Student: What is the target, and where does the binder sit on it?

Tutor: It is a GFA family protein from Cohaesibacter, possibly just one domain of it. The site spans several strands, their neighboring loops and a bit of helix. All the structures and binding outcomes we discuss are computed, not measured.

Student: The target sequence is: MKEDQRERLSGTCLCGAVAFGVSGTIAGFYLCHCHRCQKASGSAHGANLFIKDGAVDWLSGQEHVKSYQLPDSNNARSFCSCCGSPLPHFHEAIGQWQIPAGSLDTPITRAPDAQIFVASRPDWSEKRDTVRCFDALPE

The starting design, a 79-residue minibinder, is: LVMAEVDPSKIHSLEDMANAILAIKRKYGLSNEEFADELAFMYIAMQDELSQKQMKYLARVIKLAREGKSDGEFRRVAQ

A model of the two together, with the target as the first chain:
């Protein structure tokens, strides 16, 4: 029988008004290319950890945590009302916390479990491995 | 993510949904905990491809699986 490993993570929003801690077991780490995740992230994909049997502790600025629910849907997300940064959101229907990977300040020591809905990728992101790379700004 | 094998275009009733998810549970020998985790992923990922009734069914089965209920109970709530 394999023991579940519990994680302790922490993060902040961009402006620093919200700080949080996370405890629990990672149920999954996904890069999701679906259209909802594109809209929610403003990017080719969202990057989220899903935490079961856990909690998010709002260390500061909880009054700035706002949620949006898409009408007639279970699609919801949380964000900082001061800067718009995505923040952890609890999905009651599945009993899991969704943690935007970019909101974490602590390292994520595990690689993503999968990229999903890659068929929905925008064309501009399909060949990003062939795009020129620079360590900083281009010359 | 074995629940990605479910083809939503072939699901026309809650009984179809129950048959599809339980077939995958049997095929991969999923524990109730693993089953609930896979269904939670399906719930989030397929919101636009499943009806509200199917989504509510998934949420109920996730809860029942975490409570240790049987495959028969998962079928029964499809009625």
């Amino acid at each position: 029988m394999k023991e579940d490993q519990r994680e302790r993570l922490s993060g902040t929003c961009l402006c620093g008004a919200v700080a949080f801690g996370v405890s629990g077991t990672i149920a999954g780490f996904y890069l999701c290319h679906c259209h909802r995740c594109q809209k929610a992230s403003g990017s080719a994909h969202g990057a989220n950890l899903f935490i079961k049997d856990g909690a998010v502790d709002w260390l500061s600025g909880q009054e700035h945590v706002k949620s949006y629910q898409l009408p007639d849907s279970n699609n919801a997300r949380s964000f900082c009302s001061c800067c718009g940064s995505p923040l952890p959101h609890f999905h009651e229907a599945i009993g899991q916390w969704q943690i935007p990977a970019g909101s974490l300040d602590t390292p994520i020591t595990r690689a993503p479990d999968a990229q999903i809905f890659v068929a929905s990728r925008p064309d501009w992101s399909e060949k990003r491995d062939t795009v020129r790379c620079f360590d900083a700004l281009p010359e | 993510l074995v629940m990605a094998e479910v083809d939503p275009s072939k699901i026309h009733s809650l009984e179809d949904m129950a048959n599809a998810i339980l077939a995958i549970k049997r095929k991969y020998g999923l524990s109730n905990e693993e089953f609930a985790d896979e269904l939670a992923f399906m719930y989030i990922a397929m919101q636009d491809e499943l009806s509200q009734k199917q989504m509510k069914y998934l949420a109920r089965v996730i809860k029942l699986a975490r409570e240790g209920k049987s495959d028969g109970e998962f079928r029964r709530v499809a009625q």

How do they meet?

Tutor: Mainly through the binder's second helix, the loop after it and the third helix. They face the target's hydrophobic Tyr30, Phe50, Ile94 and Ile116, its polar loop from Asp72 to Asn75, and its charged Arg36 and Lys52. Each mutant alters the incumbent, the best binder so far, and is compared with it.

Student: Y43W with Q52R: keep or toss, binding-wise?

Tutor: Keep; predicted binding improves, and this becomes the incumbent. In the second helix, Trp43 gives up tyrosine's hydrogen bond to target Asn74, but still packs against Asn74, Ala93 and Ile94 and now reaches His91. In the third helix, Arg52 rests against target Asp72, where glutamine bonded to the backbone. The broader ring or the positive charge near an acid could be helping.

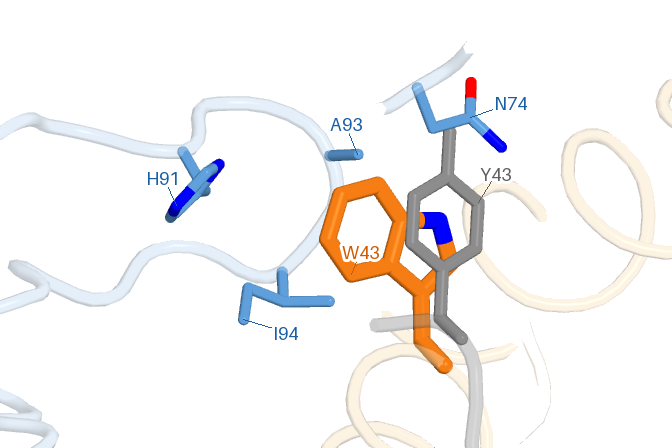
Y43W near target Asn74, His91, Ala93 and Ile94, with the old side chain gray, the new one orange and target residues blue. Dashes in these pictures mark polar contacts in a single prediction; the text goes by what most predictions agree on, which may be fewer bonds.

Student: Would I44T with R66A tighten or loosen the grip on the target?

Tutor: Loosen it, by prediction. Ile44, in the second helix, bridges target Phe50 and Ile94, whereas the smaller, polar threonine holds only Phe50. Ala66, in the third helix, loses arginine's hydrogen bond to the Ile94 backbone, and the binder's Ala40 slips off that residue too. Poorer coverage of Ile94 is a plausible cause.

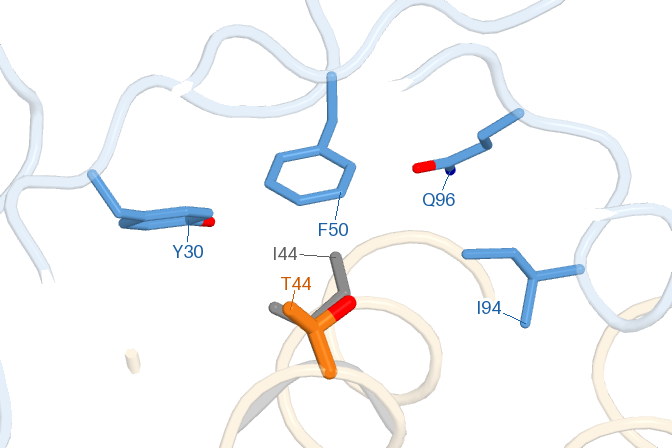
I44T with target Tyr30, Phe50, Ile94 and Gln96.

Student: Does the E33Q and A45P variant represent an improvement in binding?

Tutor: No, a large predicted regression, with no reliable pose to inspect. The incumbent's Glu33 forms a salt bridge with target Lys52, and its Ala45 grazes target Ile116 and Phe117. Glutamine removes the charge, while proline, lacking a backbone NH, may disrupt the second helix, which carries both positions.

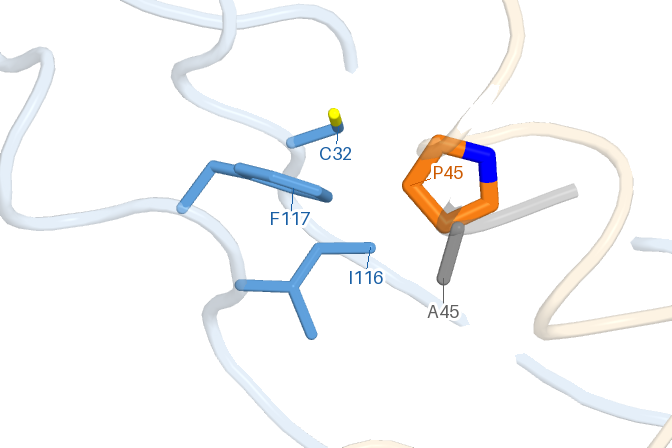
A45P with target Cys32, Ile116 and Phe117.

Student: What happens to affinity when L1E and F41L are introduced?

Tutor: Predicted affinity falls sharply. At the binder's N-terminus, Leu1 brushes target Tyr30 and Ala114, and glutamate finds no stable partner. Leu41, in the second helix, still packs on Tyr30 and adds target Ile116, so the contacts hardly explain such a drop. Losing an aromatic ring, or putting a charge near a hydrophobic patch, might matter.

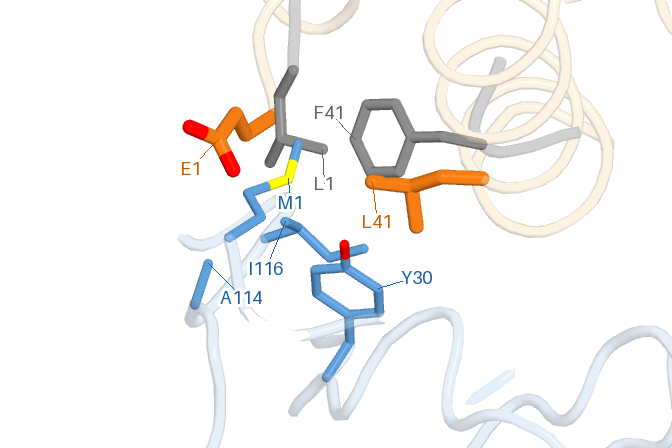
F41L and L1E with target Met1, Tyr30, Ala114 and Ile116.

Student: E33Q with E49Y: keep or toss?

Tutor: Toss; modelled binding worsens. Gln33 escapes the nearby negative charges of target Asp4 and Asp53, but loses the salt bridge and only skims Lys52. In the loop after the second helix, Tyr49 lies against target Phe117, as glutamate already did. A charge pair seems to be surrendered for no new partner.

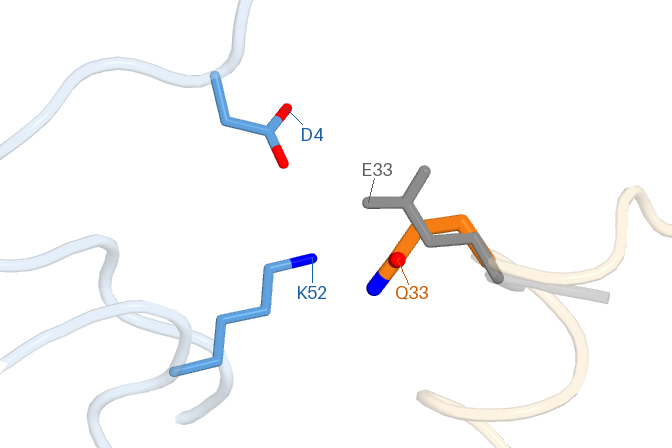
E33Q with target Asp4 and Lys52.

Student: Would D37G with I44K tighten or loosen the grip?

Tutor: Loosen it greatly, the prediction says, and the binder's placement becomes uncertain. Glycine removes Asp37's salt bridge to target Lys52 and tends to destabilize helices. Lysine puts a charge where Ile44 meets the greasy target Phe50 and Ile94. Either could be damaging.

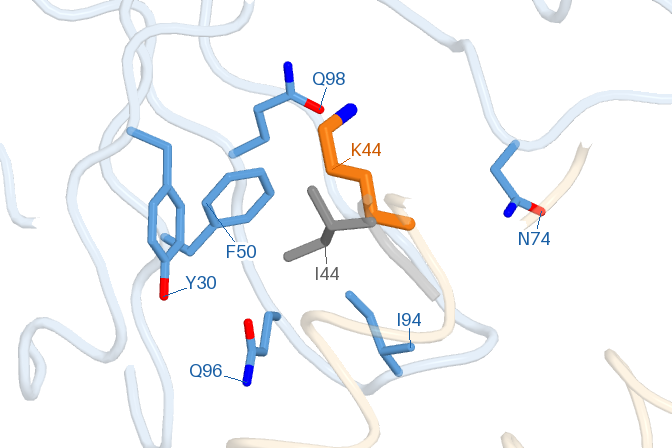
I44K with target residues including Tyr30, Phe50, Asn74 and Ile94.

Student: Is the E33V and E49R variant an improvement?

Tutor: No, a predicted regression. Val33 cannot form the salt bridge and hardly reaches target Lys52, while Arg49 loses glutamate's contact with target Phe117. Every replacement of the binder's Glu33 so far has fared worse, which suggests its charge is useful, though each came with another mutation.

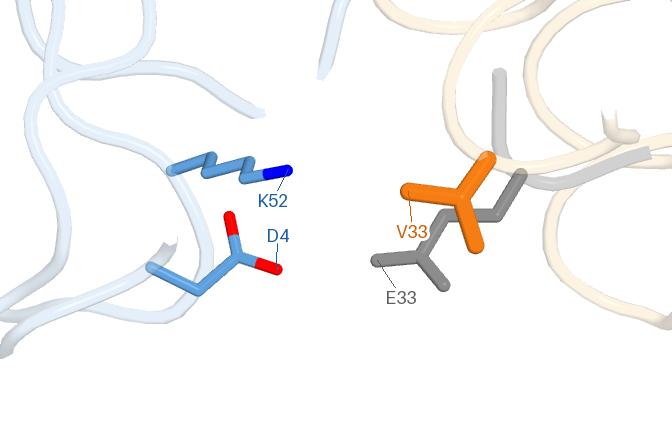
E33V with target Asp4 and Lys52.

Student: What happens to affinity with A45Y and Q47N?

Tutor: Computed affinity rises, and both mutations join the incumbent. Where alanine only grazed the surface, Tyr45 packs against target Tyr30, Cys32, Phe50 and Ile116, apparently filling an underused hydrophobic patch. In the following loop, the shorter Asn47 gives up glutamine's hydrogen bond to target Arg36, lies against Ser73 and Asn74, and bonds to the Asn74 backbone. The binder's Trp43 also gains a backbone hydrogen bond to Asn74, and its Arg66 bonds to target Gln96.

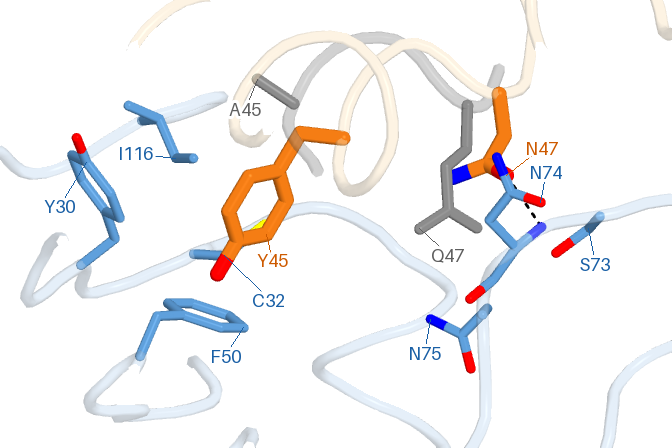
Q47N and A45Y with target residues including Tyr30, Cys32, Phe50, Ser73, Asn74 and Ile116.

Student: A40S with A59V: keep or toss?

Tutor: Either. Predicted binding is about the same, so the incumbent stays. Ser40, in the second helix, brushes target Ile94 and Gln96 as alanine did. Val59, in the third, keeps the contact with target Ala93. Both positions appear to tolerate these modest changes.

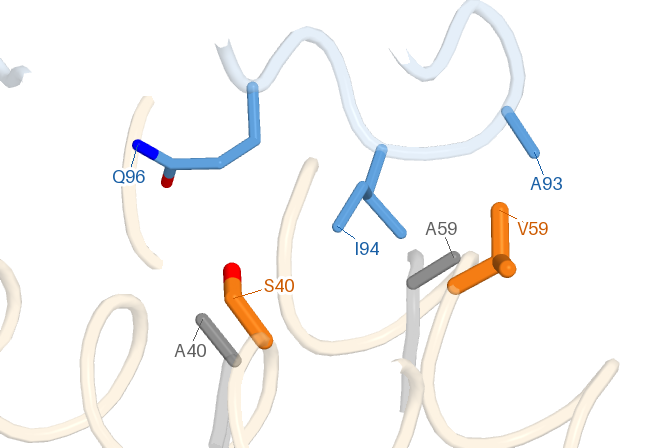
A59V and A40S with target Ala93, Ile94 and Gln96.

Student: Would I44F with Y45F tighten or loosen the grip?

Tutor: Loosen it considerably, in the model. Phe45 keeps all of tyrosine's packing partners. Phe44 retains target Phe50, reaches His91 and Gln98 and makes a backbone hydrogen bond to Asn74, but leaves Ile94. The rigid ring may fit poorly despite its extra contacts, although the missing hydroxyl at binder position 45 could also count.

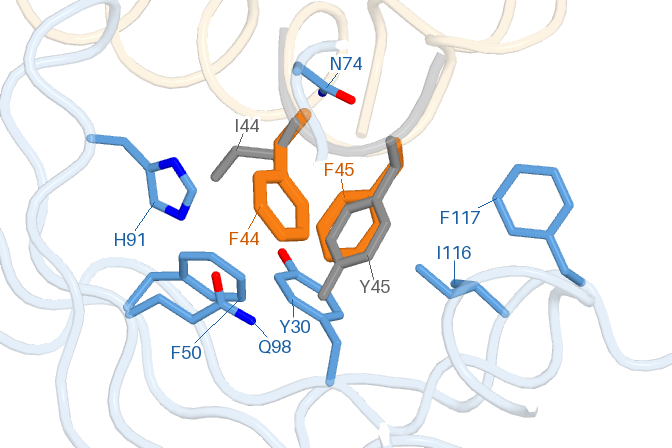
Y45F and I44F with target residues including Tyr30, Phe50, Asn74, His91 and Gln98.

Student: Does the W43I and A59V variant improve binding?

Tutor: No, it is a large predicted regression. Ile43 keeps target Asn74 and Ile94, but loses His91, Ala93 and the backbone hydrogen bond. The binder's Asn47 also loses its bond to Asn74. Val59 still sits on Ala93 and seemed harmless earlier, so the missing tryptophan ring is the likelier cause.

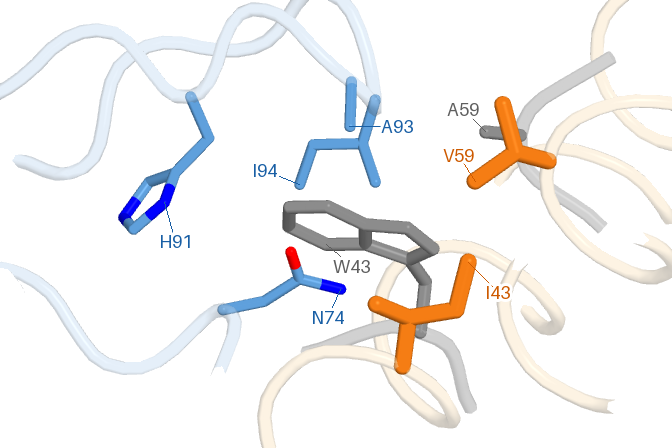
W43I and A59V with target Asn74, His91, Ala93 and Ile94.

Student: What happens to affinity when W43Y and Y45A go in?

Tutor: Predicted affinity falls steeply. Both restore starting residues. Tyr43 hydrogen-bonds to target Asn74 but misses His91, and Ala45 exchanges the whole patch of target Tyr30, Cys32, Phe50 and Ile116 for a contact with Phe117. The smaller side chains probably leave too much surface uncovered.

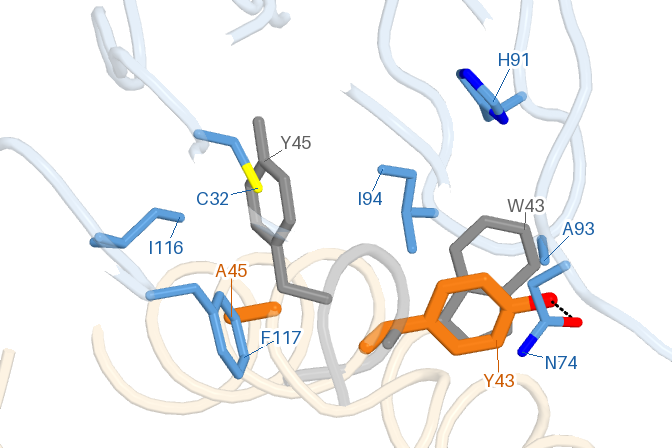
W43Y and Y45A with target residues including Cys32, Asn74, His91, Ile116 and Phe117.

Student: L1G with W43Y: keep or toss?

Tutor: Toss; binding is expected to worsen. Gly1 has no side chain to replace leucine's packing on target Tyr30. Tyr43 keeps the backbone bond to target Asn74, but again falls short of His91. That fits a preference for tryptophan, though the N-terminal loss may contribute.

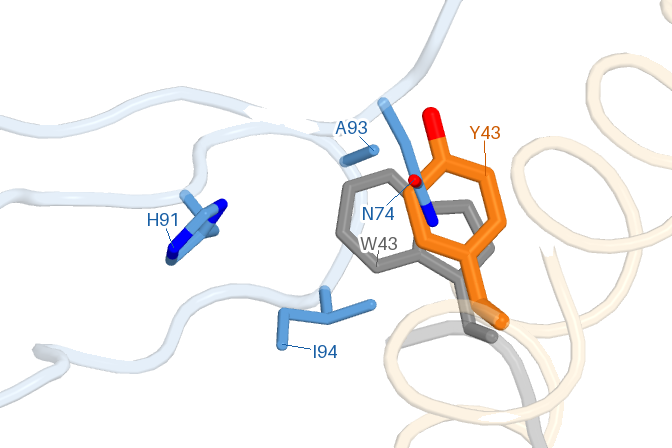
W43Y with target Asn74, His91, Ala93 and Ile94.

Student: Would Y45I with N47Q tighten or loosen the grip?

Tutor: Loosen it markedly, by prediction. Of tyrosine's partners, Ile45 retains only target Ile116, so being hydrophobic seems insufficient without the ring's reach. Gln47 leaves target Ser73 and moves its hydrogen bond from the backbone of Asn74 to that of Asn75. The binder's Leu1, Phe41 and Trp43 lose contacts as well.

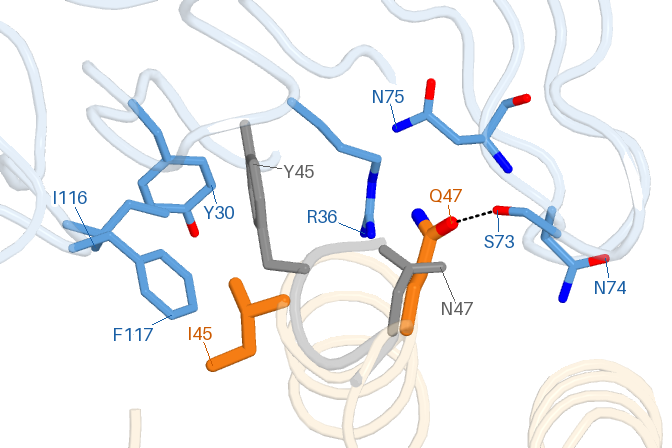
Y45I and N47Q with target residues including Tyr30, Ser73, Asn74, Asn75 and Ile116.

Student: Is the M3F variant an improvement?

Tutor: No, a predicted regression. Neither methionine nor phenylalanine at this position in the binder's N-terminal loop makes a lasting contact with the target, so the interface contacts offer no explanation.

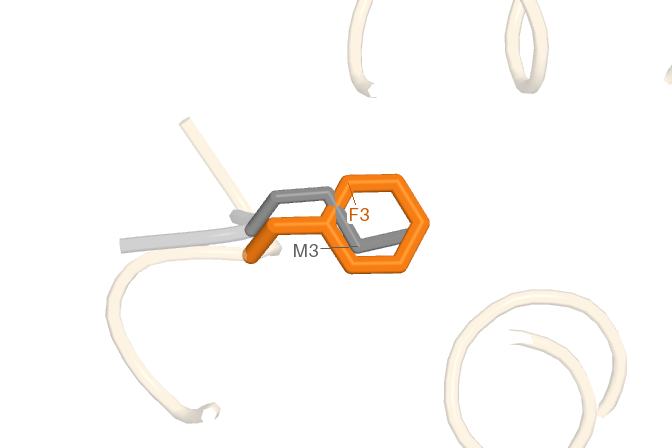
M3F, with no target residue close enough to be drawn.

Student: What happens to affinity with L1Q and Y45A?

Tutor: Modelled affinity falls. Gln1 replaces leucine's packing on target Tyr30 with a hydrogen bond to it. Ala45 abandons the hydrophobic patch and merely grazes target Phe117, and the binder's Phe41 comes off target Ile116. The new bond presumably cannot make up for the lost packing.

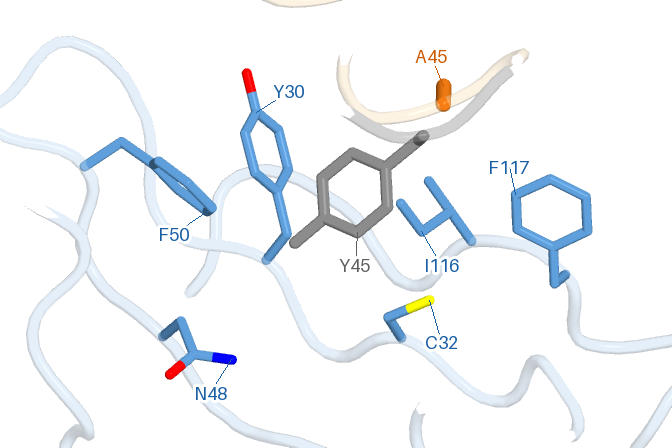
Y45A with target residues including Tyr30, Cys32, Phe50, Ile116 and Phe117.

Student: I44L: keep or toss?

Tutor: Keep; predicted binding improves, making this the incumbent, and here a single mutation is responsible. Leu44 holds target Phe50 and Ile94 and adds His91. The binder's Ala40 returns to Ile94, while its Arg66 loses the bond to target Gln96, which thus looks dispensable. Leucine is isoleucine's size but branches farther from the backbone, which probably suits this hollow better.

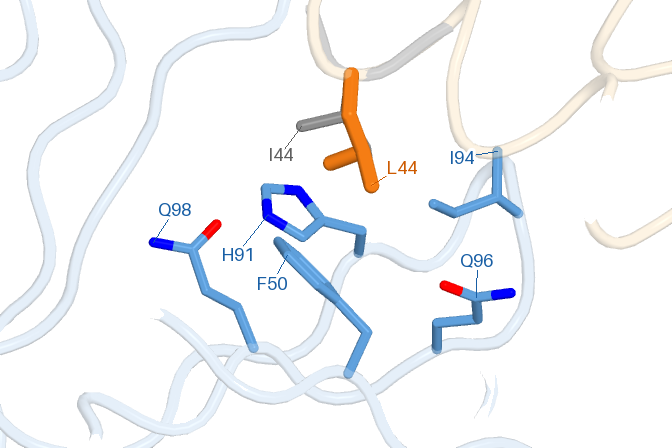
I44L with target Phe50, His91, Ile94, Gln96 and Gln98.

Student: Would N47Q alone tighten or loosen the grip?

Tutor: Loosen it, according to the prediction. Gln47 keeps the hydrogen bonds to target Ser73 and the Asn74 backbone, and even adds packing on Arg36. However, the binder's Arg52 stops packing against target Asp72 and Ser73. The longer side chain may disturb its neighbor's fit along that loop.

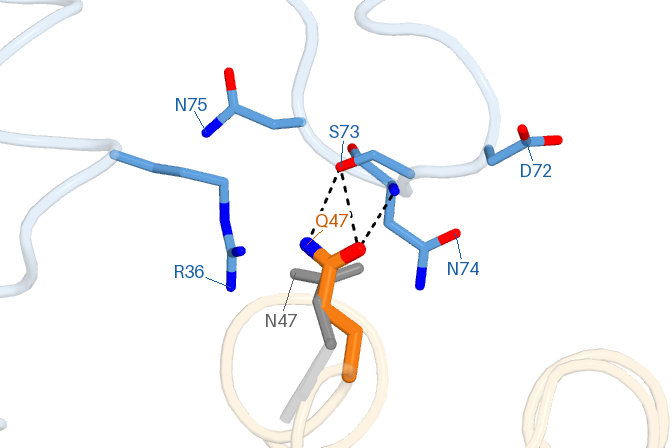
N47Q with target Arg36, Asp72, Ser73, Asn74 and Asn75.

Student: Which design is best overall?

Tutor: The one carrying Y43W, I44L, A45Y, Q47N and Q52R. It is predicted to bind far better than the start, with a confidently modelled interface. Its sequence is: LVMAEVDPSKIHSLEDMANAILAIKRKYGLSNEEFADELAFMWLYMNDELSRKQMKYLARVIKLAREGKSDGEFRRVAQ

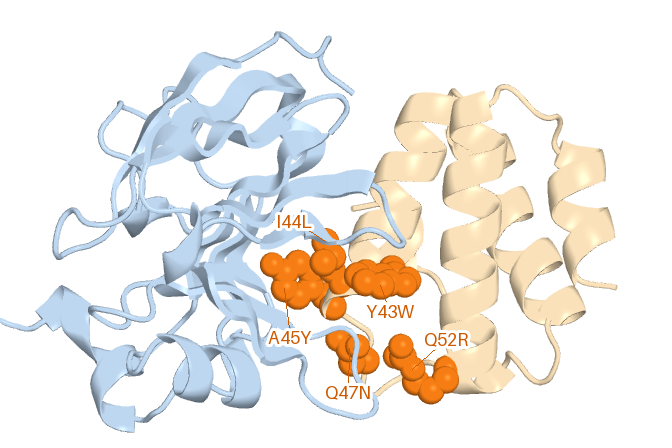
The final complex, with the target pale blue, the binder pale orange and the side chains that differ from the start as orange spheres.

Student: So what does this target want from a binder?

Tutor: The predictions favor a hydrophobic core on the binder's second helix. Position 43 does best with tryptophan, spanning target Asn74, His91, Ala93 and Ile94. Position 44 prefers leucine, among target Phe50, His91 and Ile94. Position 45 suits tyrosine, covering target Tyr30, Cys32, Phe50 and Ile116. The binder's Leu1 and Phe41 also seem worth keeping against Tyr30.

Around that core, they favor polar partners: the short Asn47 for target Ser73 and Asn74, Arg52 beside target Asp72, and the acidic Glu33 and Asp37 for target Lys52. The binder's Asp48 pairs with target Arg36 but was never varied. Only Leu44 and Asn47 have support from single mutations among these choices; the other varied positions rest on pairs.

The predictions discourage shrinking the rings at binder positions 43 and 45, putting a polar, charged or aromatic side chain at 44, removing the acids that face target Lys52, and placing proline or glycine in the second helix.